Nanobody mutations against a Rhizobium DUF6894 domain-containing protein

Target, a DUF6894 domain-containing protein from Rhizobium: MSKFYFKTNDNDGTWPGDSSFEFPTLMTAIEQAKKVLAEMAMDGIPDGNGRELSVEVENNDHQAVVVVSLVLNVEYMAPS

Starting nanobody binder, numbered sequentially along the chain: EVQLVESGGGLVQAGGSLRLSCVASGIILRYGLRAWYRQPPGNERDWVATIRKRSIKYADSVKGRFTVSRDNAKNTLYLQMNSLEPEDTATYYCWDKFNDIWGQGTLVTVSS

The two are predicted to dock like this:
């Protein structure tokens, strides 16, 4: 088990990971970070074109090791 | 790896107050939908309250007496129960919608 922290960036700002989560591997921490990102999106998708929601996975020393993110892009296409 | 752990239940006299806690691990309570449910002895599990990022809804039977709050720094959900009645006797559960995970429950007994 290793300790990780999740720092989140949503439409309201950036929020520190105050509580540590324990996972057997970084891969399992990443899978949980993806689930947190899904919940963030259910509360509100990115609020502008090219904007992102993100979860930064930090190790026990608070060093970022992975970032998972969602980006909303709207592209207007000509009629075919 | 996702866990919800309720605590704070106990025996209380009618008219009294009690605060329940639900500590979460593996999820971040700032986001998503969480709820309190209760199961009276020998009865079905009843909805008590739902909390989202920006809204809280209550069952009519507890409105004005119960308050849900969240401490994001402690990743803890609270249920403040005031003006308790014997009919509030139940095992209280917190629930996470996304993972469909329940805590083990905490028993509240309200004596007359």

All structures and binding changes here come from computer predictions of each mutant's interface, and none is measured.

1. What does R30W+F98M do to the starting binder, whose R30 in CDR1 rests against target W15 and whose F98 in CDR3 covers target helix residues K35, A38, E39 and M42? Result: The mutant underperforms in silico, so the start remains the current lead. W30 still meets target W15, while M98 contacts target K35, V36 and E39. Binder R52 replaces R34 as the salt-bridge partner of target E39, binder Y31 trades target E39 for V36, and binder G32 loses its backbone hydrogen bond to target D43. This rearrangement may be the cost, but either mutation could cause it.

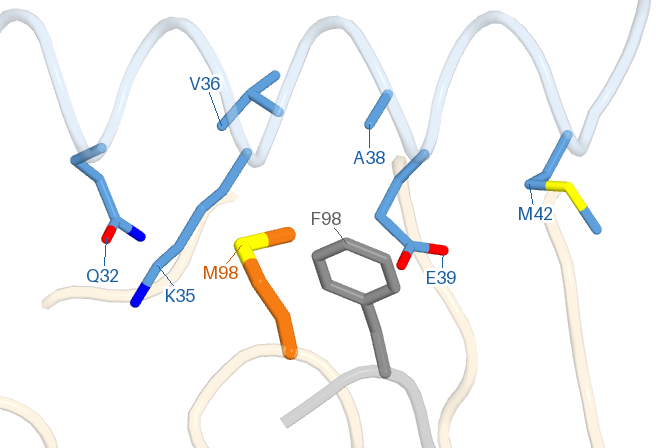
F98M beside target K35, V36, A38, E39 and M42, with the old side chain gray, the new one orange and target residues blue. The close-ups each come from a single predicted structure, whose polar contacts are dashed; the text follows the consensus of the predictions, so the two can differ.

2. How does G26F+Y31K fare in CDR1, where the G26 backbone hydrogen-bonds to target Q32, and Y31 hydrogen-bonds to target T8 and D10 while lying against E39 and M40? Result: It comes out far behind in the prediction and is dropped. The binder cannot be placed reliably, so its new contacts are unknown. Lysine lacks tyrosine's ring and hydroxyl, and phenylalanine restricts a backbone that glycine leaves flexible, so either change could hurt.

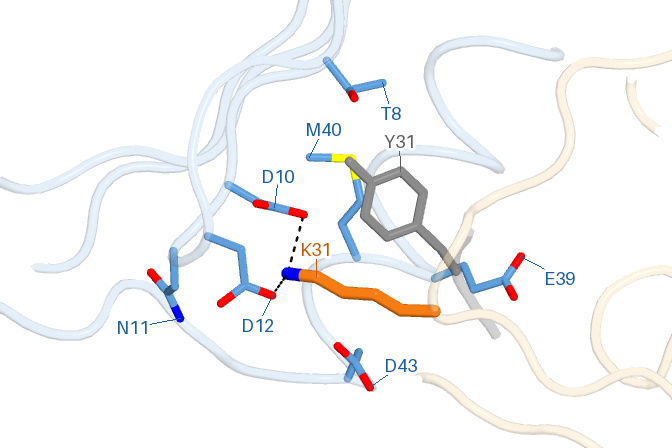
Y31K among target T8, D10, E39, M40 and D43.

3. What about R30E+F98Y, which reverses the charge next to target W15 and adds a hydroxyl to the ring touching target K35, A38, E39 and M42? Result: The pair is computed to be unfavorable and is set aside, with no dependable model of its contacts. Glutamate may suit the indole of target W15 and its acidic surroundings less well than arginine, though its effect cannot be separated from that of F98Y.

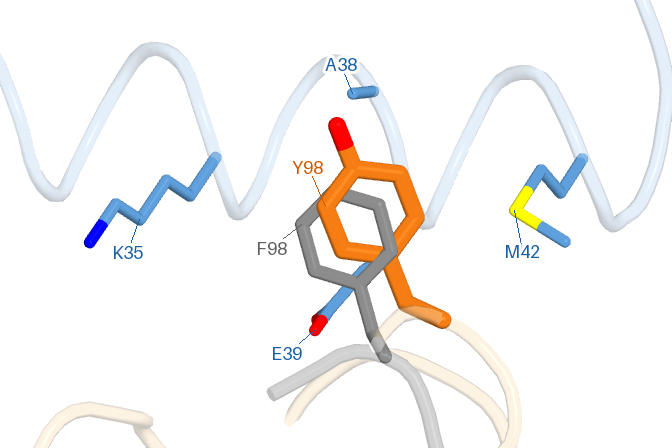
F98Y beside target K35, A38, E39 and M42.

4. What happens with I28F alone, at a CDR1 position that nestles against the hydrophobic target residues F6, F21 and V36? Result: It underperforms the current lead in silico, and its placement is uncertain. Phenylalanine keeps the position hydrophobic, so the likely problem is shape, with a large, rigid ring fitting this patch less well than a branched aliphatic side chain.

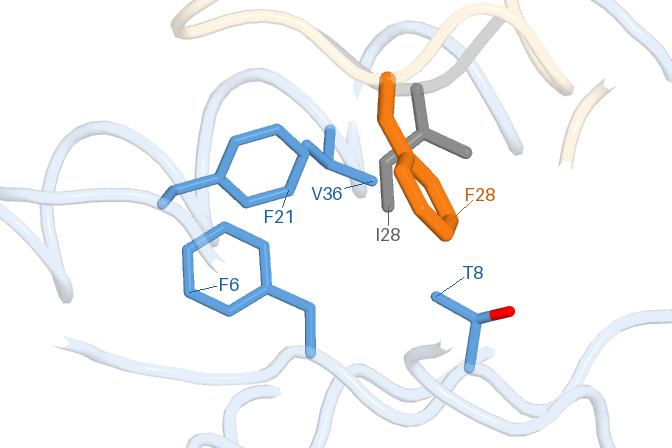
I28F with target F6, T8, F21 and V36.

5. How does the binder respond to G26F+G32S, which replaces two CDR1 glycines whose backbones hydrogen-bond to target Q32 and D43, respectively? Result: The prediction puts it far behind the current lead and settles on no clear arrangement. Glycine allows close approaches and unusual backbone angles, which these bonds may need. Both mutants containing G26F fare very poorly, but neither tests it alone.

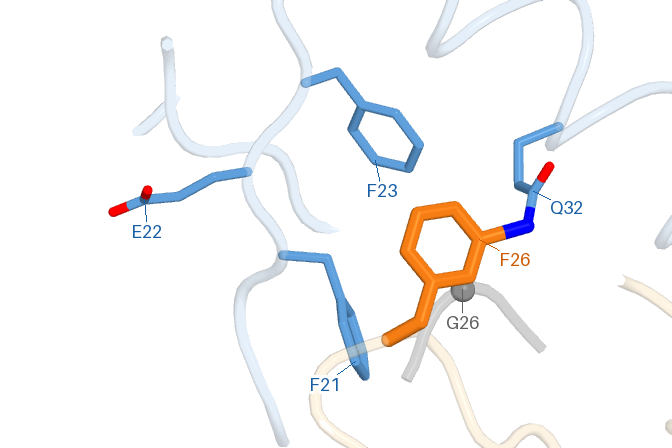
G26F near target F21, E22, F23 and Q32.

6. What does G32Y do by itself, at the glycine whose backbone bonds to target D43? Result: It is computed to be strongly unfavorable and is discarded. No trustworthy contacts emerge, but here the loss belongs to a single mutation. A plausible reading is that the loop passes too close to the target helix to make room for tyrosine.

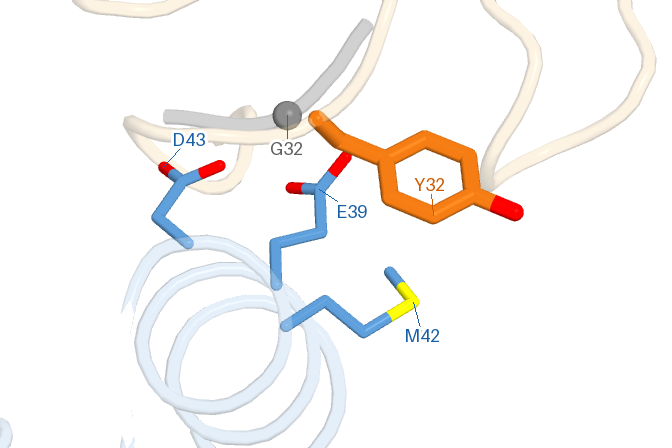
G32Y laid onto the earlier design's pose, with target E39, M42 and D43.

7. What follows from Y31S+F98W, which shrinks the residue touching target T8, D10, E39 and M40 and enlarges the one on target K35, A38, E39 and M42? Result: The mutant underperforms the current lead by a wide margin in silico, and its binding geometry is unresolved. Serine keeps a hydroxyl but probably cannot span the target's strand and helix as tyrosine does. The bulkier tryptophan may also contribute.

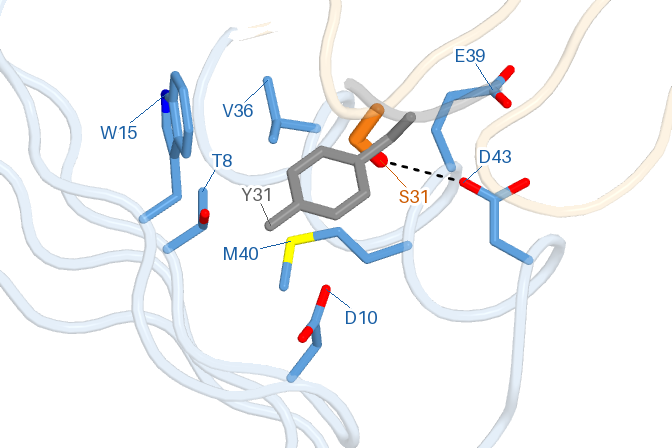
Y31S among target T8, D10, V36, E39 and M40.

8. How does I28F+K53R compare, given that I28 touches target F6, F21 and V36, while K53 in CDR2 forms salt bridges with target D10 and D12 and leans on D43? Result: It comes out behind in the prediction and is not kept. Its contacts cannot be read with confidence. The outcome resembles that of I28F alone, suggesting that arginine, which preserves the positive charge, does not make up for the ring.

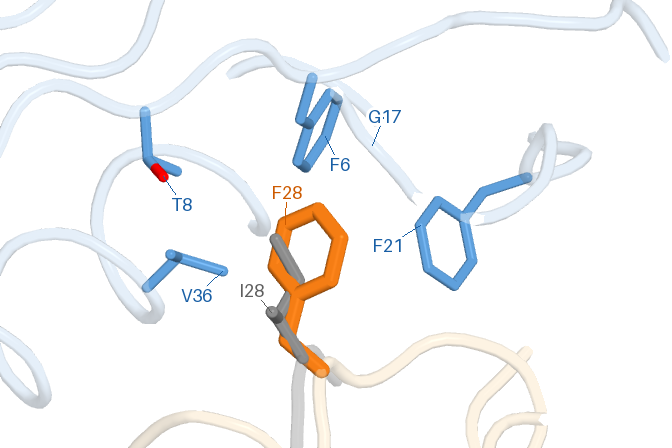
I28F with target F6, T8, G17, F21 and V36.

9. What is the effect of R30L, which puts a hydrophobic side chain where arginine lies against target W15? Result: This mutation is computed to be highly unfavorable, leaving the start as the current lead. The modelled complex is too uncertain to inspect. Arginine can lay its flat, charged end over an indole ring, and the shorter, neutral leucine may lack the reach or the charge this site favors.

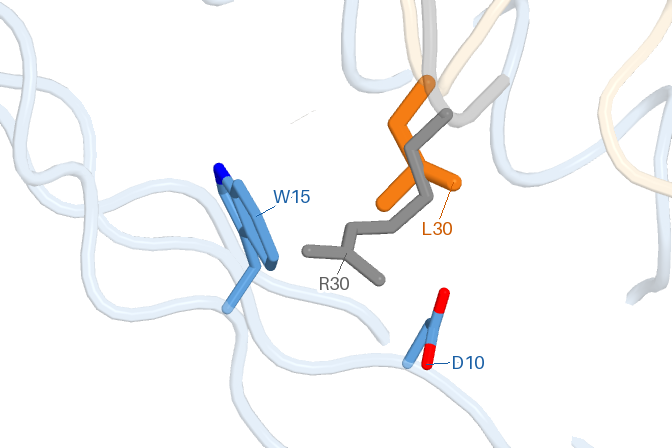
R30L beside target D10 and W15.

10. What does K97R+F98M do in CDR3, where K97 has no lasting target contact and F98 sits on target K35, A38, E39 and M42? Result: The mutant outperforms the start in silico and becomes the current lead. R97 takes over the salt bridge to target E39 from binder R34, and M98 contacts target K35 and E39. Binder Y31 adds a contact with target V36, and binder D96 is no longer close to the like-charged target E39. Better charge pairing may explain the gain, although neither mutation is tested alone and F98M also appears in the unfavorable first mutant.

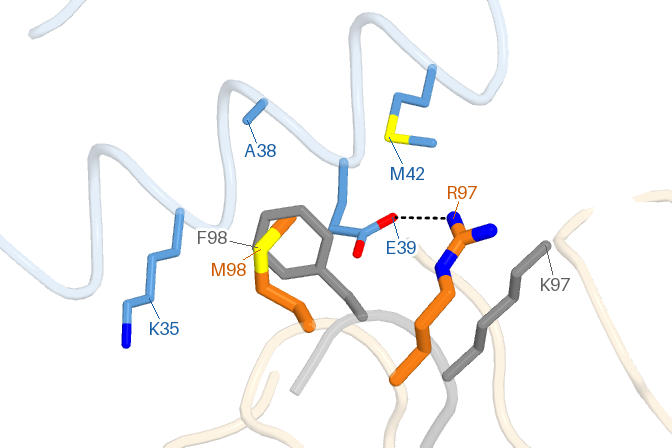
K97R+F98M beside target K35, A38, E39 and M42.

11. How does R34K+R54D fare on this background, where R34 in CDR1 now has no stable target partner and R54 in CDR2 forms a salt bridge with target D12? Result: It comes out ahead in the prediction, and both mutations are carried forward. K34 pairs with target E39 in place of binder R97, binder M98 reaches target A38, and binder N99 hydrogen-bonds to target Q32. However, D54 makes no consistent contact, binder K53 loses its bridge to target D10, and binder D96 is again near target E39. Gains along the helix may outweigh the CDR2 losses, but these mixed changes do not clearly explain the outcome.

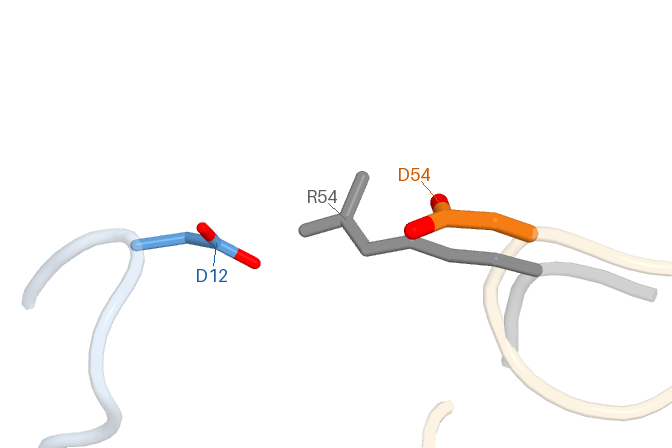
R54D with target D12.

12. What comes of Y31I+R52T, when Y31 bonds to target T8 and D10 and touches V36, E39 and M40, while R52 in CDR2 only grazes target D43? Result: In silico it greatly underperforms the current lead. I31 retains only target E39 and M40, and T52 has no regular partner. Binder R30 takes up bonds to target T8 and D10, binder R97 replaces K34 at target E39, and binder E1 loses target M1. Losing the tyrosine's reach and hydroxyl is the likely cost, though R52T may share in it.

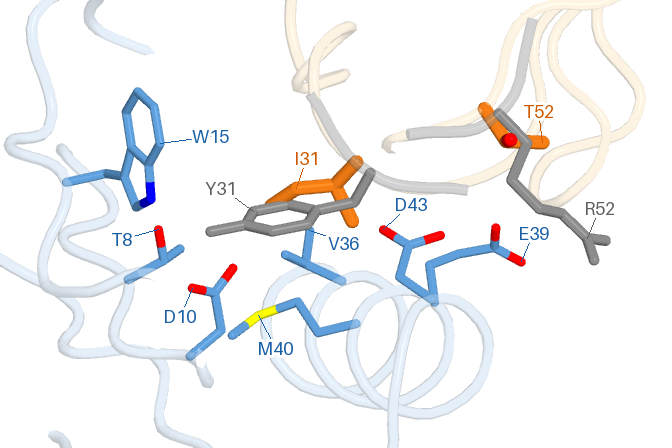
Y31I+R52T with target T8, D10, V36, E39, M40 and D43.

13. What about I27T+Y31W in CDR1, where I27 lightly brushes target F21 and Q32, and Y31 links target T8 and D10 with V36, E39 and M40? Result: The pair is computed to be very unfavorable and is dropped. T27 hydrogen-bonds to target Q32, and W31 contacts target T8, W15, V36 and M40 without tyrosine's hydrogen bonds. Binder N72 and A73 gain bonds to target S19, while binder E1 and G26 lose theirs to target E22 and Q32. The larger ring may shift the binder, but its effect is not isolated.

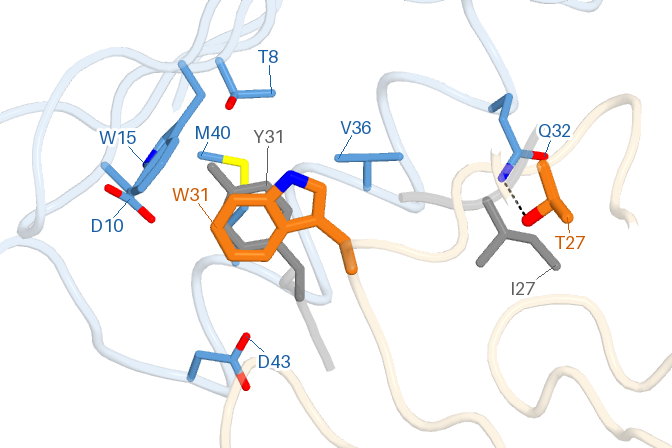
I27T+Y31W with target T8, D10, W15, Q32, V36 and M40.

14. What does I28L change by moving a branch in the side chain that touches target F6, F21 and V36? Result: It outperforms the current lead in silico and takes its place. L28 keeps target F6 and F21 but gives up V36, so added contacts do not explain the gain. Leucine may sit more comfortably against the two aromatic rings while avoiding the bulk of phenylalanine.

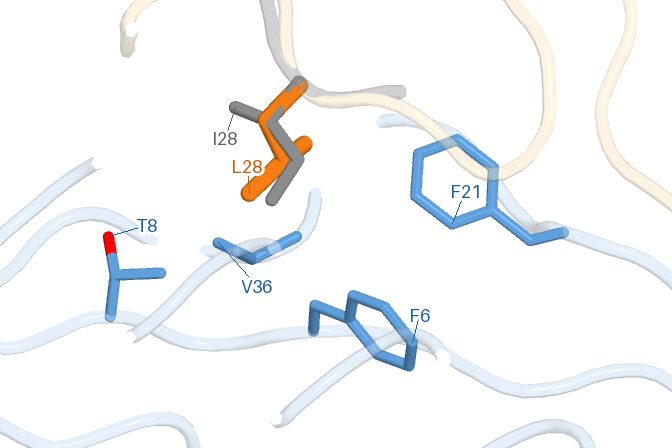
I28L with target F6, T8, F21 and V36.

15. How does L28I+K57D compare, restoring isoleucine where leucine meets target F6 and F21 and reversing a CDR2 charge that has no settled target contact? Result: The prediction is about level, and the current lead stays. I28 regains target V36, and D57 remains unengaged. Binder K53 now touches target D43, while binder R52 loses the salt bridge it makes to that residue in the current lead. K57D might offset the reversal, or leucine's advantage may be modest.

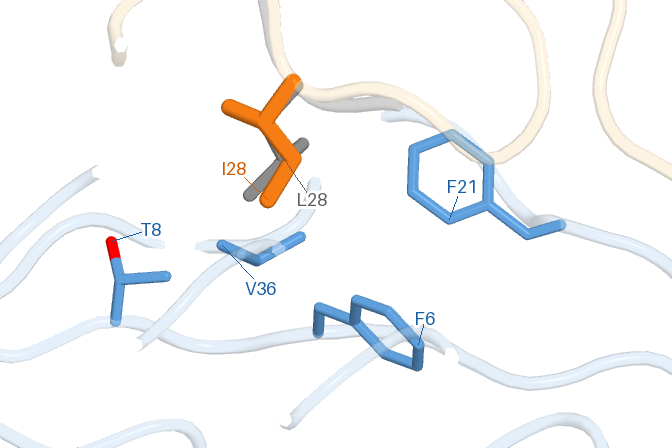
L28I with target F6, T8, F21 and V36.

16. What happens with L33I+K57N, when L33 in CDR1 only skims target E39 and K57 has no persistent target partner? Result: The mutant is computed to be roughly neutral and is not adopted. I33 stays at the fringe of target E39, N57 gains no contact, and binder R52 loses its salt bridge to target D43. Both positions seem peripheral, and that bridge may contribute little.

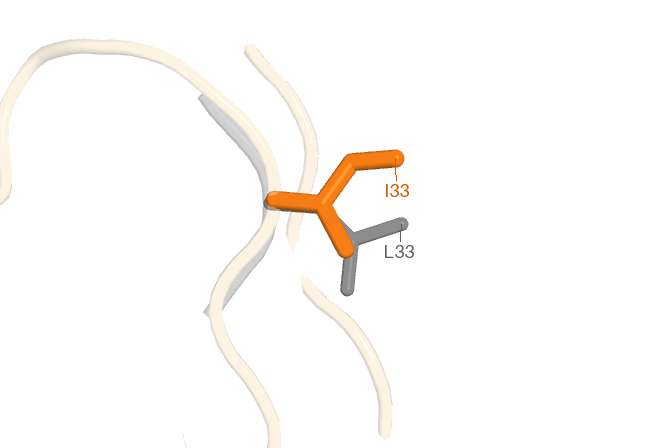
L33I, with no target residue close enough to be drawn.

17. What does L29I+L33I do in CDR1, where L29 makes no sustained target contact and L33 just reaches target E39? Result: It performs about the same in silico, so the current lead is retained. I29 still lacks a target partner, and I33 remains marginal to target E39. These swaps preserve size and hydrophobicity outside the main contacts, which probably explains why they are tolerated.

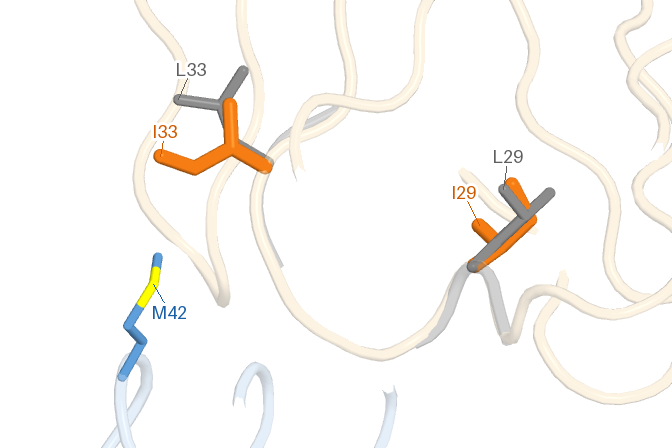
L29I+L33I with target M42.

The best design overall carries I28L+R34K+R54D+K97R+F98M and comes out far ahead of the start in the prediction, with a confidently modelled interface.

Final nanobody: EVQLVESGGGLVQAGGSLRLSCVASGILLRYGLKAWYRQPPGNERDWVATIRKDSIKYADSVKGRFTVSRDNAKNTLYLQMNSLEPEDTATYYCWDRMNDIWGQGTLVTVSS

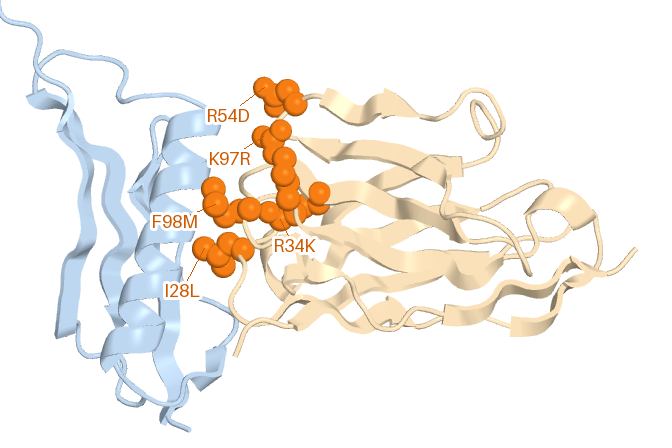
The whole final complex, with the target pale blue, the binder pale orange and the side chains that differ from the start as orange spheres.

The predictions favor a binder anchored through CDR1. Binder Y31 supplies a hydroxyl for target T8 and D10 and a ring for target V36, E39 and M40. Every mutant replacing it falls far behind, although each also carries another mutation. Binder position 28 suits a medium aliphatic side chain, preferably leucine, against target F6 and F21, and position 30 suits arginine against target W15. Glycines at binder positions 26 and 32 provide backbone hydrogen bonds to target Q32 and D43.

Along the target helix, the predictions favor a positive partner for target E39, finally binder K34, together with binder M98 against target K35, A38 and E39 and binder N99 bonding to target Q32 and K35. The supporting gains come from the pairs K97R+F98M and R34K+R54D, so their individual shares are unknown. Binder E1 and V2 extend the interface to target M1, E22 and Q32, and binder R52 reaches target M42 and D43. The initial CDR2 salt bridges to target D10 and D12 appear dispensable, and binder positions 29, 33 and 57 tolerate the changes tried. For predicted binding, the changes to avoid in the binder are phenylalanine at 28, leucine at 30, tyrosine at 32 and, on the evidence of paired mutations, replacing Y31 or adding bulk at 26.